# Side-chain replacements in a minibinder against the UPF0102 protein HND50_14805

The target was the UPF0102 protein HND50_14805 from a Calditrichota bacterium, modelled with this sequence: MGNKTANQVLGKKGEQLAKKYLEQAGHNIIAENYRSGRSELDIISQKDSTVVVSEVKSFYSKPLGAAEFRVNKRKQQQIIKGVYGFLSENPKYEGQDVRLDVIVVDFSSYPANITHHQSAFYDDGDY

The starting binder was a 73-residue miniprotein: SSEEERENKRVAKRARQMMFKFVKENPEVKSAEEFIEIQRKEILKKFNPKEAKVAFKGLEDFVKQMKELGLLQ

Computed backbone of the complex, before any changes:
């Protein structure tokens, strides 16, 4: 086993806390750390016939000038590719709405503060 | 007062950031007892006496948090 950095530990714990948060909010968890091609989807869940893909962002110190919930365009595109891969690999979810969320887990307080940004981004599909 | 509360929050934030920076930079220090001893010395060095009282109050919760994360034992 290689050494885990403190940031890697925050990432894994943040995903665990986000999963618990989603379960308490009535989501059924479908998958965690789902890999499709080069994409990895942090949490896939379902609520009210909607498939929800949640990107989890964990931090202890907010970077200067950054909105903690922002997902850059390249990362958004990777997540969207992953969603199409997931749907192709799991046809029983075909036809359901898909929502792309961000969950921020802020460890700078104890207990950690969780903020859920629903519909944080979407596939605008400009063609 | 409201001003004192804002100052205490700034001190608490500064202290927690210092402690987490230490955890990131010193992964070999796993013992909570050793960590506490080190942080008490750093707090007395870097914070005036009023600030140090605020920083010490946060140390216990910080250690609990680091144990929950598996970064201290």
């Amino acid at each position: 086993m290689g050494n885990k950095t403190a940031n890697q530990v925050l990432g894994k714990k943040g995903e665990q806390l986000a999963k618990k948060y989603l379960e308490q909010a009535g989501h059924n968890i479908i998958a965690e750390n789902y890999r499709s091609g080069r994409s990895e989807l942090d949490i896939i869940s379902q609520k009210d016939s909607t498939v929800v893909v949640s990107e989890v962002k964990s931090f202890y110190s907010k970077p200067l000038g950054a909105a903690e919930f922002r997902v850059n365009k390249r990362k958004q595109q990777q997540i969207i590719k992953g969603v199409y891969g997931f749907l192709s690999e799991n046809p029983k979810y075909e036809g359901q709405d898909v929502r792309l969320d961000v969950i921020v887990v802020d460890f700078s307080s104890y207990p950690a503060n969780i903020t859920h940004h629903q519909s944080a981004f979407y596939d605008d599909g400009d063609y | 007062s409201s001003e004192e509360e804002r100052e205490n929050k700034r001190v608490a934030k500064r202290a927690r950031q210092m402690m987490f920076k230490f955890v990131k930079e010193n992964p070999e220090v796993k013992s909570a007892e050793e960590f506490i001893e080190i942080q008490r010395k750093e707090i007395l060095k870097k914070f005036n006496p009023k600030e140090a009282k605020v920083a010490f109050k946060g140390l216990e919760d910080f250690v609990k948090q680091m144990k929950e994360l598996g970064l201290l034992q």

The site combined a helix near the target's N terminus, bearing Ala6, Val9, Leu10 and Lys13, with loops carrying Tyr60 and the stretch from Phe107 to Tyr110. In the starting complex, the binder's first helix presented Arg16 and Phe20. Its third helix contributed Asp61, Phe62, Lys64, Gln65, Glu68 and Leu69, and the following loop added Leu71.

Nothing here was measured; all structures and outcomes were computed. Each design was made from, and compared with, the best one up to that point, called the baseline. All replacements were in the binder.

1. Replacing Lys64 with Phe, in the third helix, was predicted to impair binding. The lysine had rested against target Tyr110. Although two aromatic rings can stack, this design could not be placed reliably on the target, so no contacts were available to explain the result. The starting binder remained the baseline.

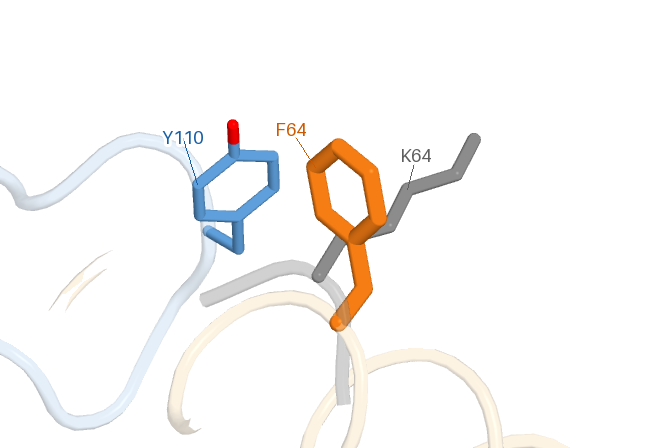
Lys64 to Phe beside target Tyr110, with the old side chain in gray, the new one in orange and the target in blue. Dashes in these pictures mark polar contacts in a single prediction; the text follows the consensus of the predictions, so the two can differ.

2. With Phe20 to Trp in the first helix and Leu69 to Phe in the third, predicted affinity rose sharply. Trp20 kept target Leu10 and Tyr60, exchanged Ala6 for Phe107, and formed a hydrogen bond to the Phe107 backbone, which a phenylalanine side chain cannot do. Phe69 kept target Lys13 and Phe107 and met Val9 in place of Leu10. The binder also shifted, bringing its Arg16 against target Ser109 and Tyr110. The larger rings may have filled this mostly nonpolar surface better, though neither could be credited alone. This design became the baseline.

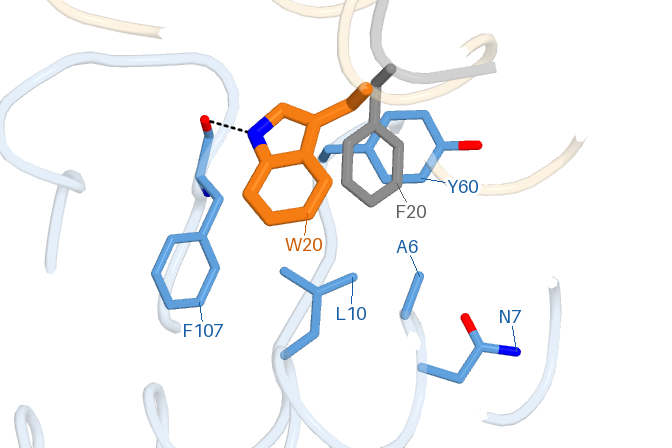
Phe20 to Trp among target Ala6, Asn7, Leu10, Tyr60 and Phe107.

3. Arg16 to Tyr in the first helix, with Pro27 to Ile in the following loop, was computed to be strongly unfavorable. Tyr16 lay along target Ser108, Ser109 and Tyr110, as the arginine had, while Ile27 lost the proline's contact with target Gly2. Removing proline may also have loosened the loop, but the contacts did not clearly account for so large a decline. The pair was discarded.

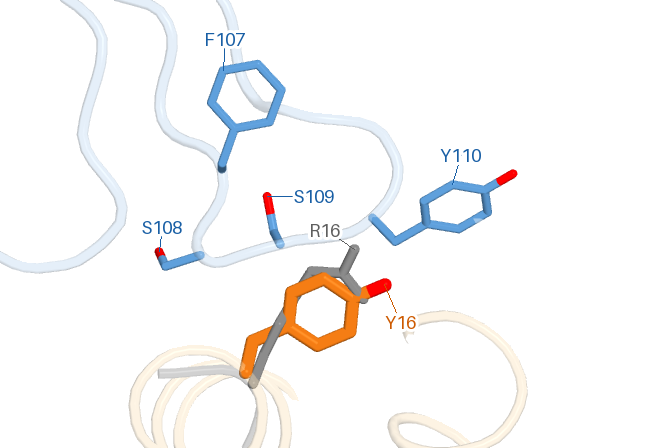
Arg16 to Tyr beside the target loop from Phe107 to Tyr110.

4. When Val23 to Lys in the first helix was combined with Phe69 to Leu, computed binding went down steeply. Val23 had made no lasting contact with the target, whereas Phe69 had covered target Val9, Lys13 and Phe107. No reliable arrangement of the new complex emerged. Losing the ring or putting a charge at a nonpolar position could each have contributed, and the baseline stood.

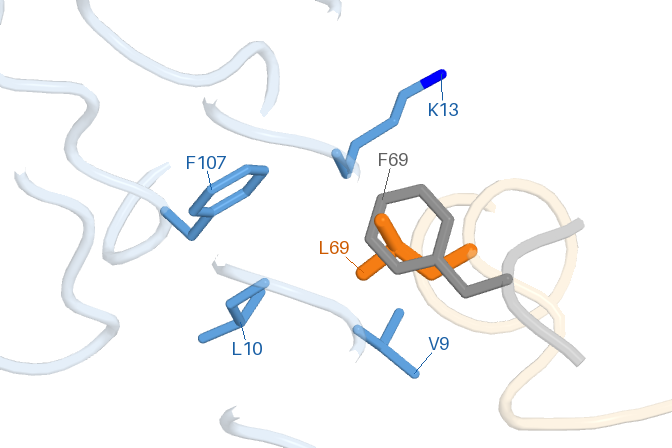
Phe69 to Leu with target Val9, Leu10, Lys13 and Phe107.

5. Lys13 to Thr in the first helix and Gln65 to Leu in the third were together predicted to be highly deleterious. Binder Lys13 had leaned on target Ser108, but threonine only grazed target Ser61. Position 65 left target Tyr110 for Tyr60 and Phe107, and binder Arg16 lost target Ser109 and Tyr110. New contacts around target Tyr60 apparently did not compensate for those lost along the Ser108 to Tyr110 stretch. Neither replacement was kept.

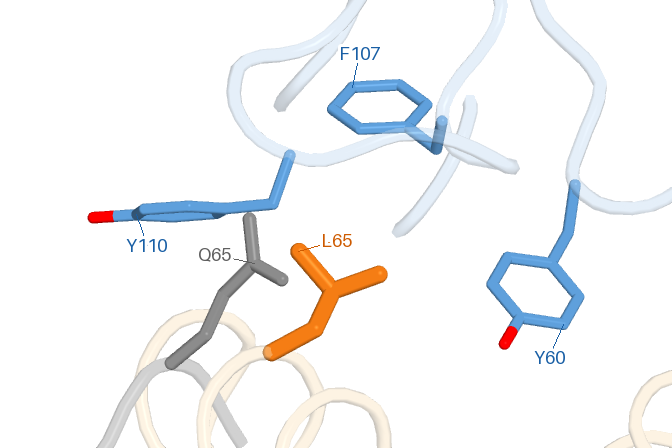
Gln65 to Leu near target Tyr60, Phe107 and Tyr110.

6. Arg16 to His was paired with Asp61 to Ala in the third helix, and predicted affinity fell greatly. Both original residues had touched target Tyr110. The shorter histidine reached only target Ser108 and Ser109, and alanine scarcely met the tyrosine. Poorer coverage of that ring was a plausible cause, and the baseline was unchanged.

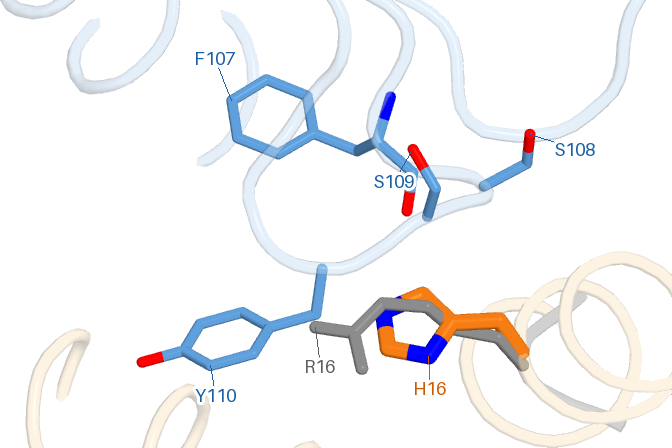
Arg16 to His alongside target Phe107, Ser108, Ser109 and Tyr110.

7. Trp20 to Phe and Lys24 to Ile, both in the first helix, were predicted to be about neutral as a pair. Phe20 retained target Leu10, Tyr60 and Phe107 but lost the backbone hydrogen bond. Ile24 stayed on target Tyr60 and traded Asn3 for Ala6. Either the hydrogen bond mattered little or the isoleucine offset its loss. The baseline kept Trp20 and Lys24.

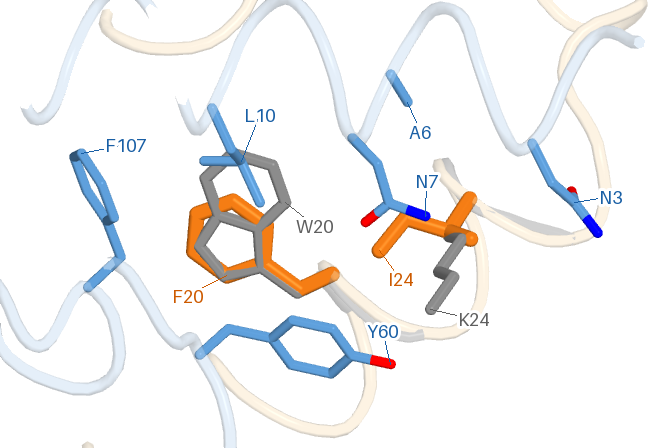
Lys24 to Ile and Trp20 to Phe among target Asn3, Ala6, Leu10, Tyr60 and Phe107.

8. Lys21 to Asp, alone in the first helix, was predicted to improve binding. The lysine had only brushed target Tyr60, whereas aspartate settled against it and formed a hydrogen bond. A carboxylate is a good acceptor for a tyrosine hydroxyl, and the short side chain probably held it at a suitable distance. Asp21 entered the baseline.

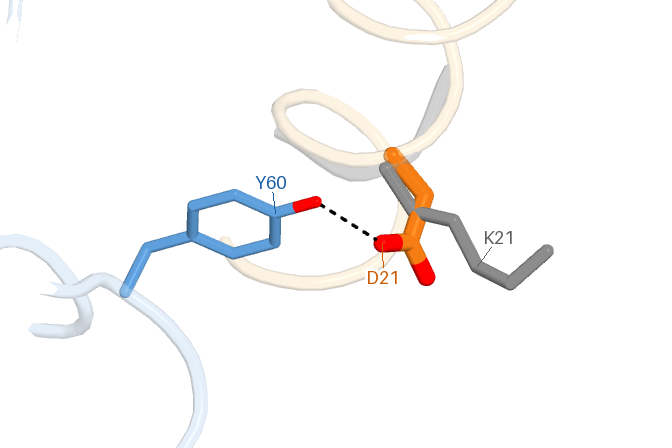
Lys21 to Asp next to target Tyr60.

9. After Asp21 to Glu and the loop replacement Lys30 to Phe, computed binding went down markedly. Glu21 preserved the hydrogen bond to target Tyr60 but no longer lay against the residue, suggesting that the extra methylene spoiled the fit. Phe30 lost the lysine's faint contact with target Gly2, and binder Leu71 lost target Ala6. The two effects could not be separated, and both replacements were dropped.

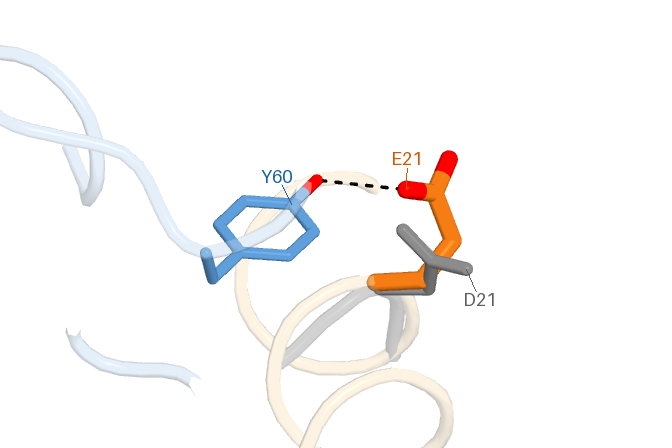
Asp21 to Glu next to target Tyr60.

10. The combination of Lys13 to Arg, Asp21 to Glu and Phe69 to Met was computed to be very unfavorable. Arg13 still met target Ser108, and Glu21 again kept only the hydrogen bond to target Tyr60. Met69 held target Val9 and Lys13 but lost Phe107. Looser packing on both aromatic residues may have been responsible, along with the separation of binder Gln17 from target Ser108. The baseline was retained.

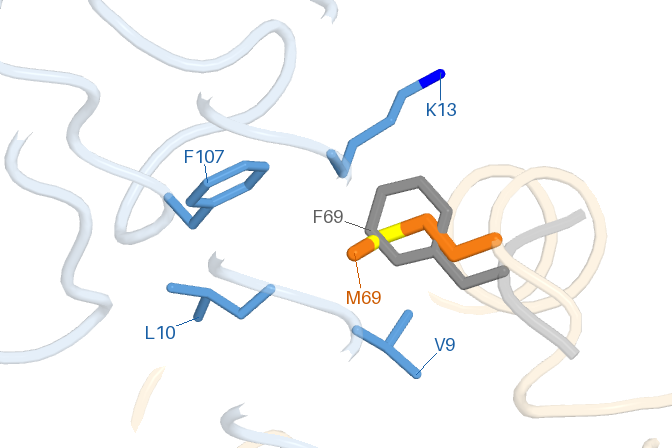
Phe69 to Met among target Val9, Leu10, Lys13 and Phe107.

11. With Lys13 to Ser and Lys24 to Gln, predicted affinity fell. The lysines had rested on target Ser108 and Tyr60, respectively, and their shorter successors made only glancing contacts. Binder Gln17 gained a hydrogen bond to target Ser61 but lost its bond to the Tyr60 backbone. That exchange seemingly did not make up for the reduced packing, and the design was set aside.

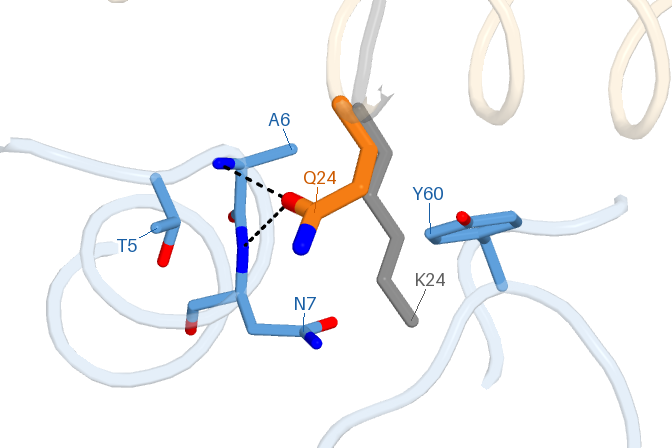
Lys24 to Gln near target Thr5, Ala6, Asn7 and Tyr60.

12. Gln39 to Met, in the second helix, left computed binding essentially unchanged. Neither side chain engaged the target in a sustained way, as expected for a position outside the interface. Gln39 stayed in the baseline.

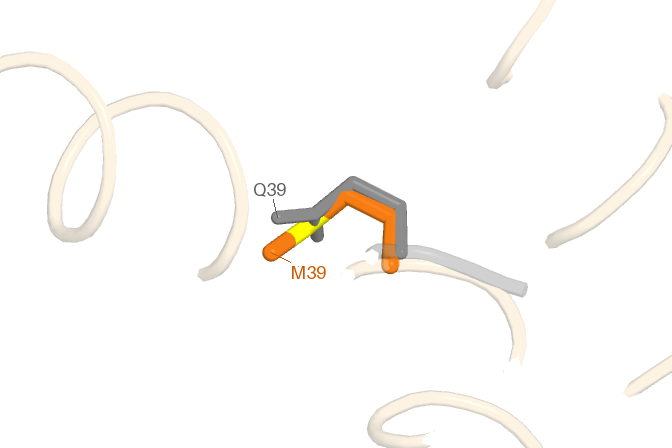
Gln39 to Met, with no target residue close enough to be drawn.

13. Lys13 to Leu, on its own, was predicted to impair binding severely. Leucine hardly reached target Ser108, against which the lysine had lain, and binder Gln17 also lost that serine. This design isolated position 13 and suggested that a branched, nonpolar side chain was a poor substitute for long, charged lysine beside this polar loop residue. The lysine was retained.

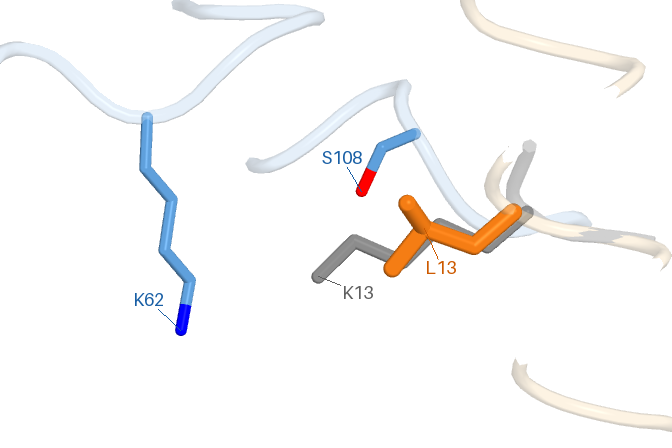
Lys13 to Leu with target Lys62 and Ser108.

14. Asp61 to Ser together with Gln65 to Leu was predicted to be strongly deleterious. Both positions lost target Tyr110, and Leu65 again turned to target Tyr60 and Phe107. The binder shifted, its Lys13 leaving target Ser108 and its Arg16 leaving target Ser109 and Tyr110. The resemblance to design 5 suggested that Leu65 drew the binder away from these residues, although it was never tested alone. The baseline stood.

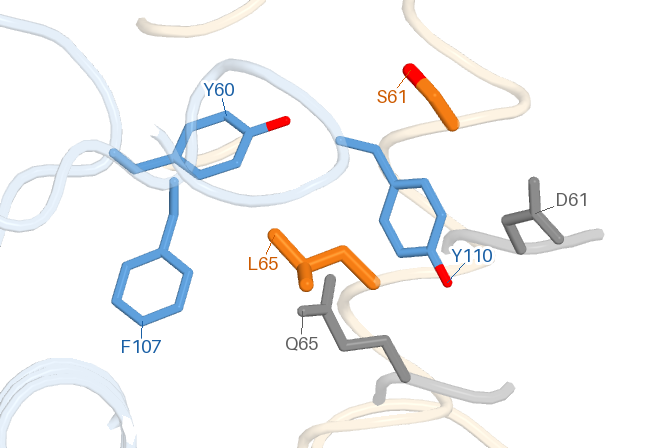
Gln65 to Leu and Asp61 to Ser near target Tyr60, Phe107 and Tyr110.

15. Gln39 to Met, now with Phe47 to Tyr in a loop, was computed to be roughly neutral. Neither position had a persistent target contact before or after, so the added hydroxyl presumably found no partner across the interface. Neither replacement was carried forward.

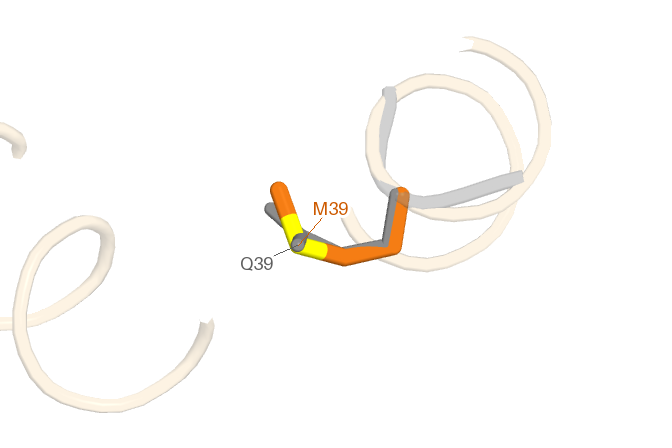
Gln39 to Met, with no target residue within drawing range.

16. When Asp21 to Leu accompanied Phe69 to Leu, predicted affinity fell steeply. Leu21, whose side chain cannot form hydrogen bonds, lost its hold on target Tyr60. Leu69 kept target Lys13 and Phe107 but moved from Val9 to Leu10. The binder shifted and recovered some starting contacts, including the hydrogen bond from its Glu68 to target Tyr110. The pair appeared to undo gains from designs 2 and 8 and was discarded.

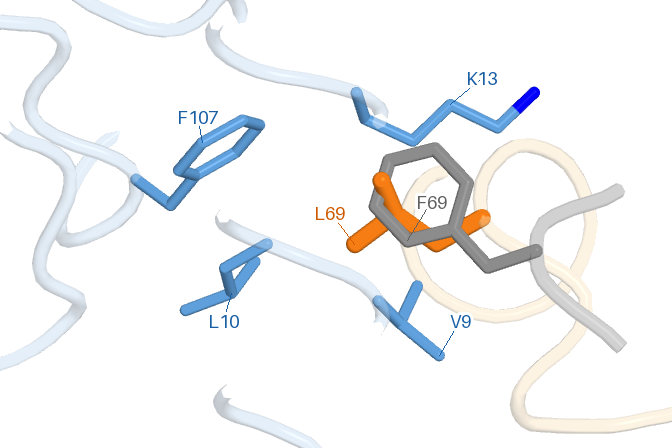
Phe69 to Leu beside target Val9, Leu10, Lys13 and Phe107.

17. Lys13 to His, Asp61 to Glu and Leu71 to Ile were made together, and computed binding went down greatly. His13 added a hydrogen bond to target Ser108, although binder Gln17 lost that residue, and Glu61 stayed on target Tyr110. In the terminal loop, Ile71 kept target Val9 but lost Ala6, perhaps because isoleucine branches nearer the backbone. The new hydrogen bond apparently could not offset the losses, and the baseline was kept.

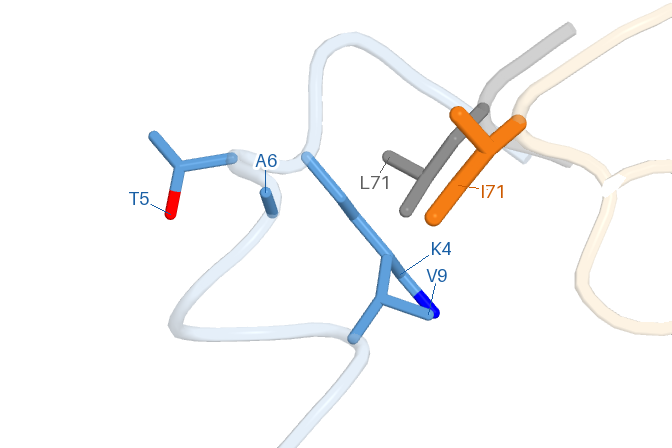
Leu71 to Ile near target Lys4, Thr5, Ala6 and Val9.

18. Ala12 to Ser and Arg16 to Phe in the first helix, with Asp61 to Ile, were predicted to be beneficial. Unlike the alanine, Ser12 lightly touched target Ser108. Phe16 covered target Ser108, Ser109 and Tyr110 as arginine had, and Ile61 remained on Tyr110, while binder Gln65 withdrew from it. Since the partners changed little, the gain may have come from surrounding the tyrosine ring with nonpolar rather than charged side chains. No single replacement could be credited, and all three entered the baseline.

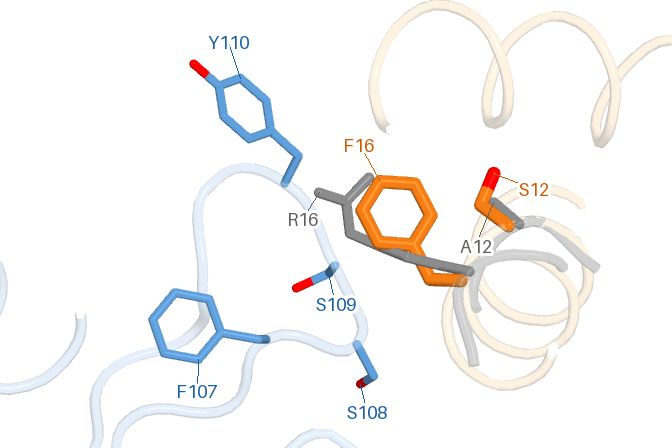
Arg16 to Phe and Ala12 to Ser beside the target loop from Phe107 to Tyr110.

19. Phe16 to Arg and Ile61 to Asp, combined with Gln17 to Lys in the first helix, were computed to be unfavorable. Positions 16 and 61 kept their partners but were charged again. Lys17 touched target Tyr60 and Ser61, without the glutamine's hydrogen bond to the Tyr60 backbone or its contact with Ser108. Binder Lys13 also lost target Ser108. Either the restored charges or the loss of Gln17 could have explained the decline, and the baseline was unchanged.

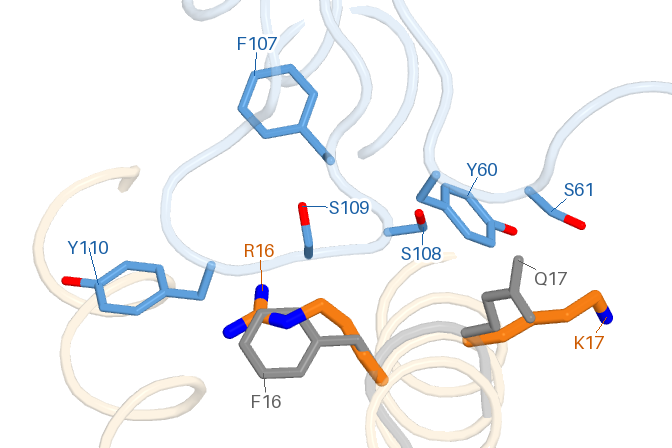
Phe16 to Arg and Gln17 to Lys with target Tyr60, Ser61 and Phe107 through Tyr110.

Design 18 was the best overall, with a confidently modelled interface and far better predicted binding than the starting binder. It carried Ala12 to Ser, Arg16 to Phe, Phe20 to Trp, Lys21 to Asp, Asp61 to Ile and Leu69 to Phe.

Its sequence was: SSEEERENKRVSKRAFQMMWDFVKENPEVKSAEEFIEIQRKEILKKFNPKEAKVAFKGLEIFVKQMKEFGLLQ

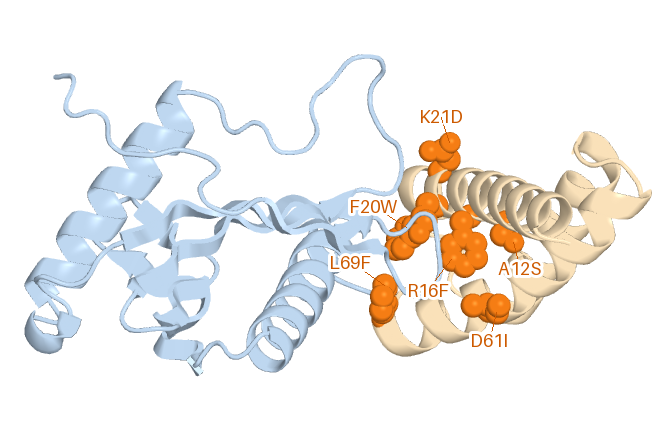
The final complex, with the target in pale blue, the binder in pale orange and the side chains that differ from the start as orange spheres.

The predictions favored a binder whose first helix spanned both target loops. Binder Lys13 lay on target Ser108, and binder Gln17 linked that serine to the backbone of target Tyr60. Position 21 was best served by aspartate, a short hydrogen-bond acceptor, against the same tyrosine. Position 20 suited an aromatic ring among target Leu10, Tyr60 and Phe107, although an advantage of tryptophan over phenylalanine was not isolated.

Elsewhere, the predictions favored nonpolar coverage: binder Phe69 over target Val9, Lys13 and Phe107, binder Leu71 on target Ala6 and Val9, and binder Phe16 and Ile61 around target Tyr110. The last pair was supported only together with binder Ser12, and a ring at position 16 did not guarantee a gain, since the tyrosine and histidine designs fared poorly.

The clearest replacement to avoid was Lys13 to Leu. With the caution owed to combined replacements, the predictions also disfavored the other substitutes tried at position 13, glutamate or leucine at 21, small side chains at 61, leucine at 65 and loss of the ring at 69. Phenylalanine at 64 was unfavorable in the starting binder, and the replacements at 39 and 47, outside the interface, offered no predicted benefit.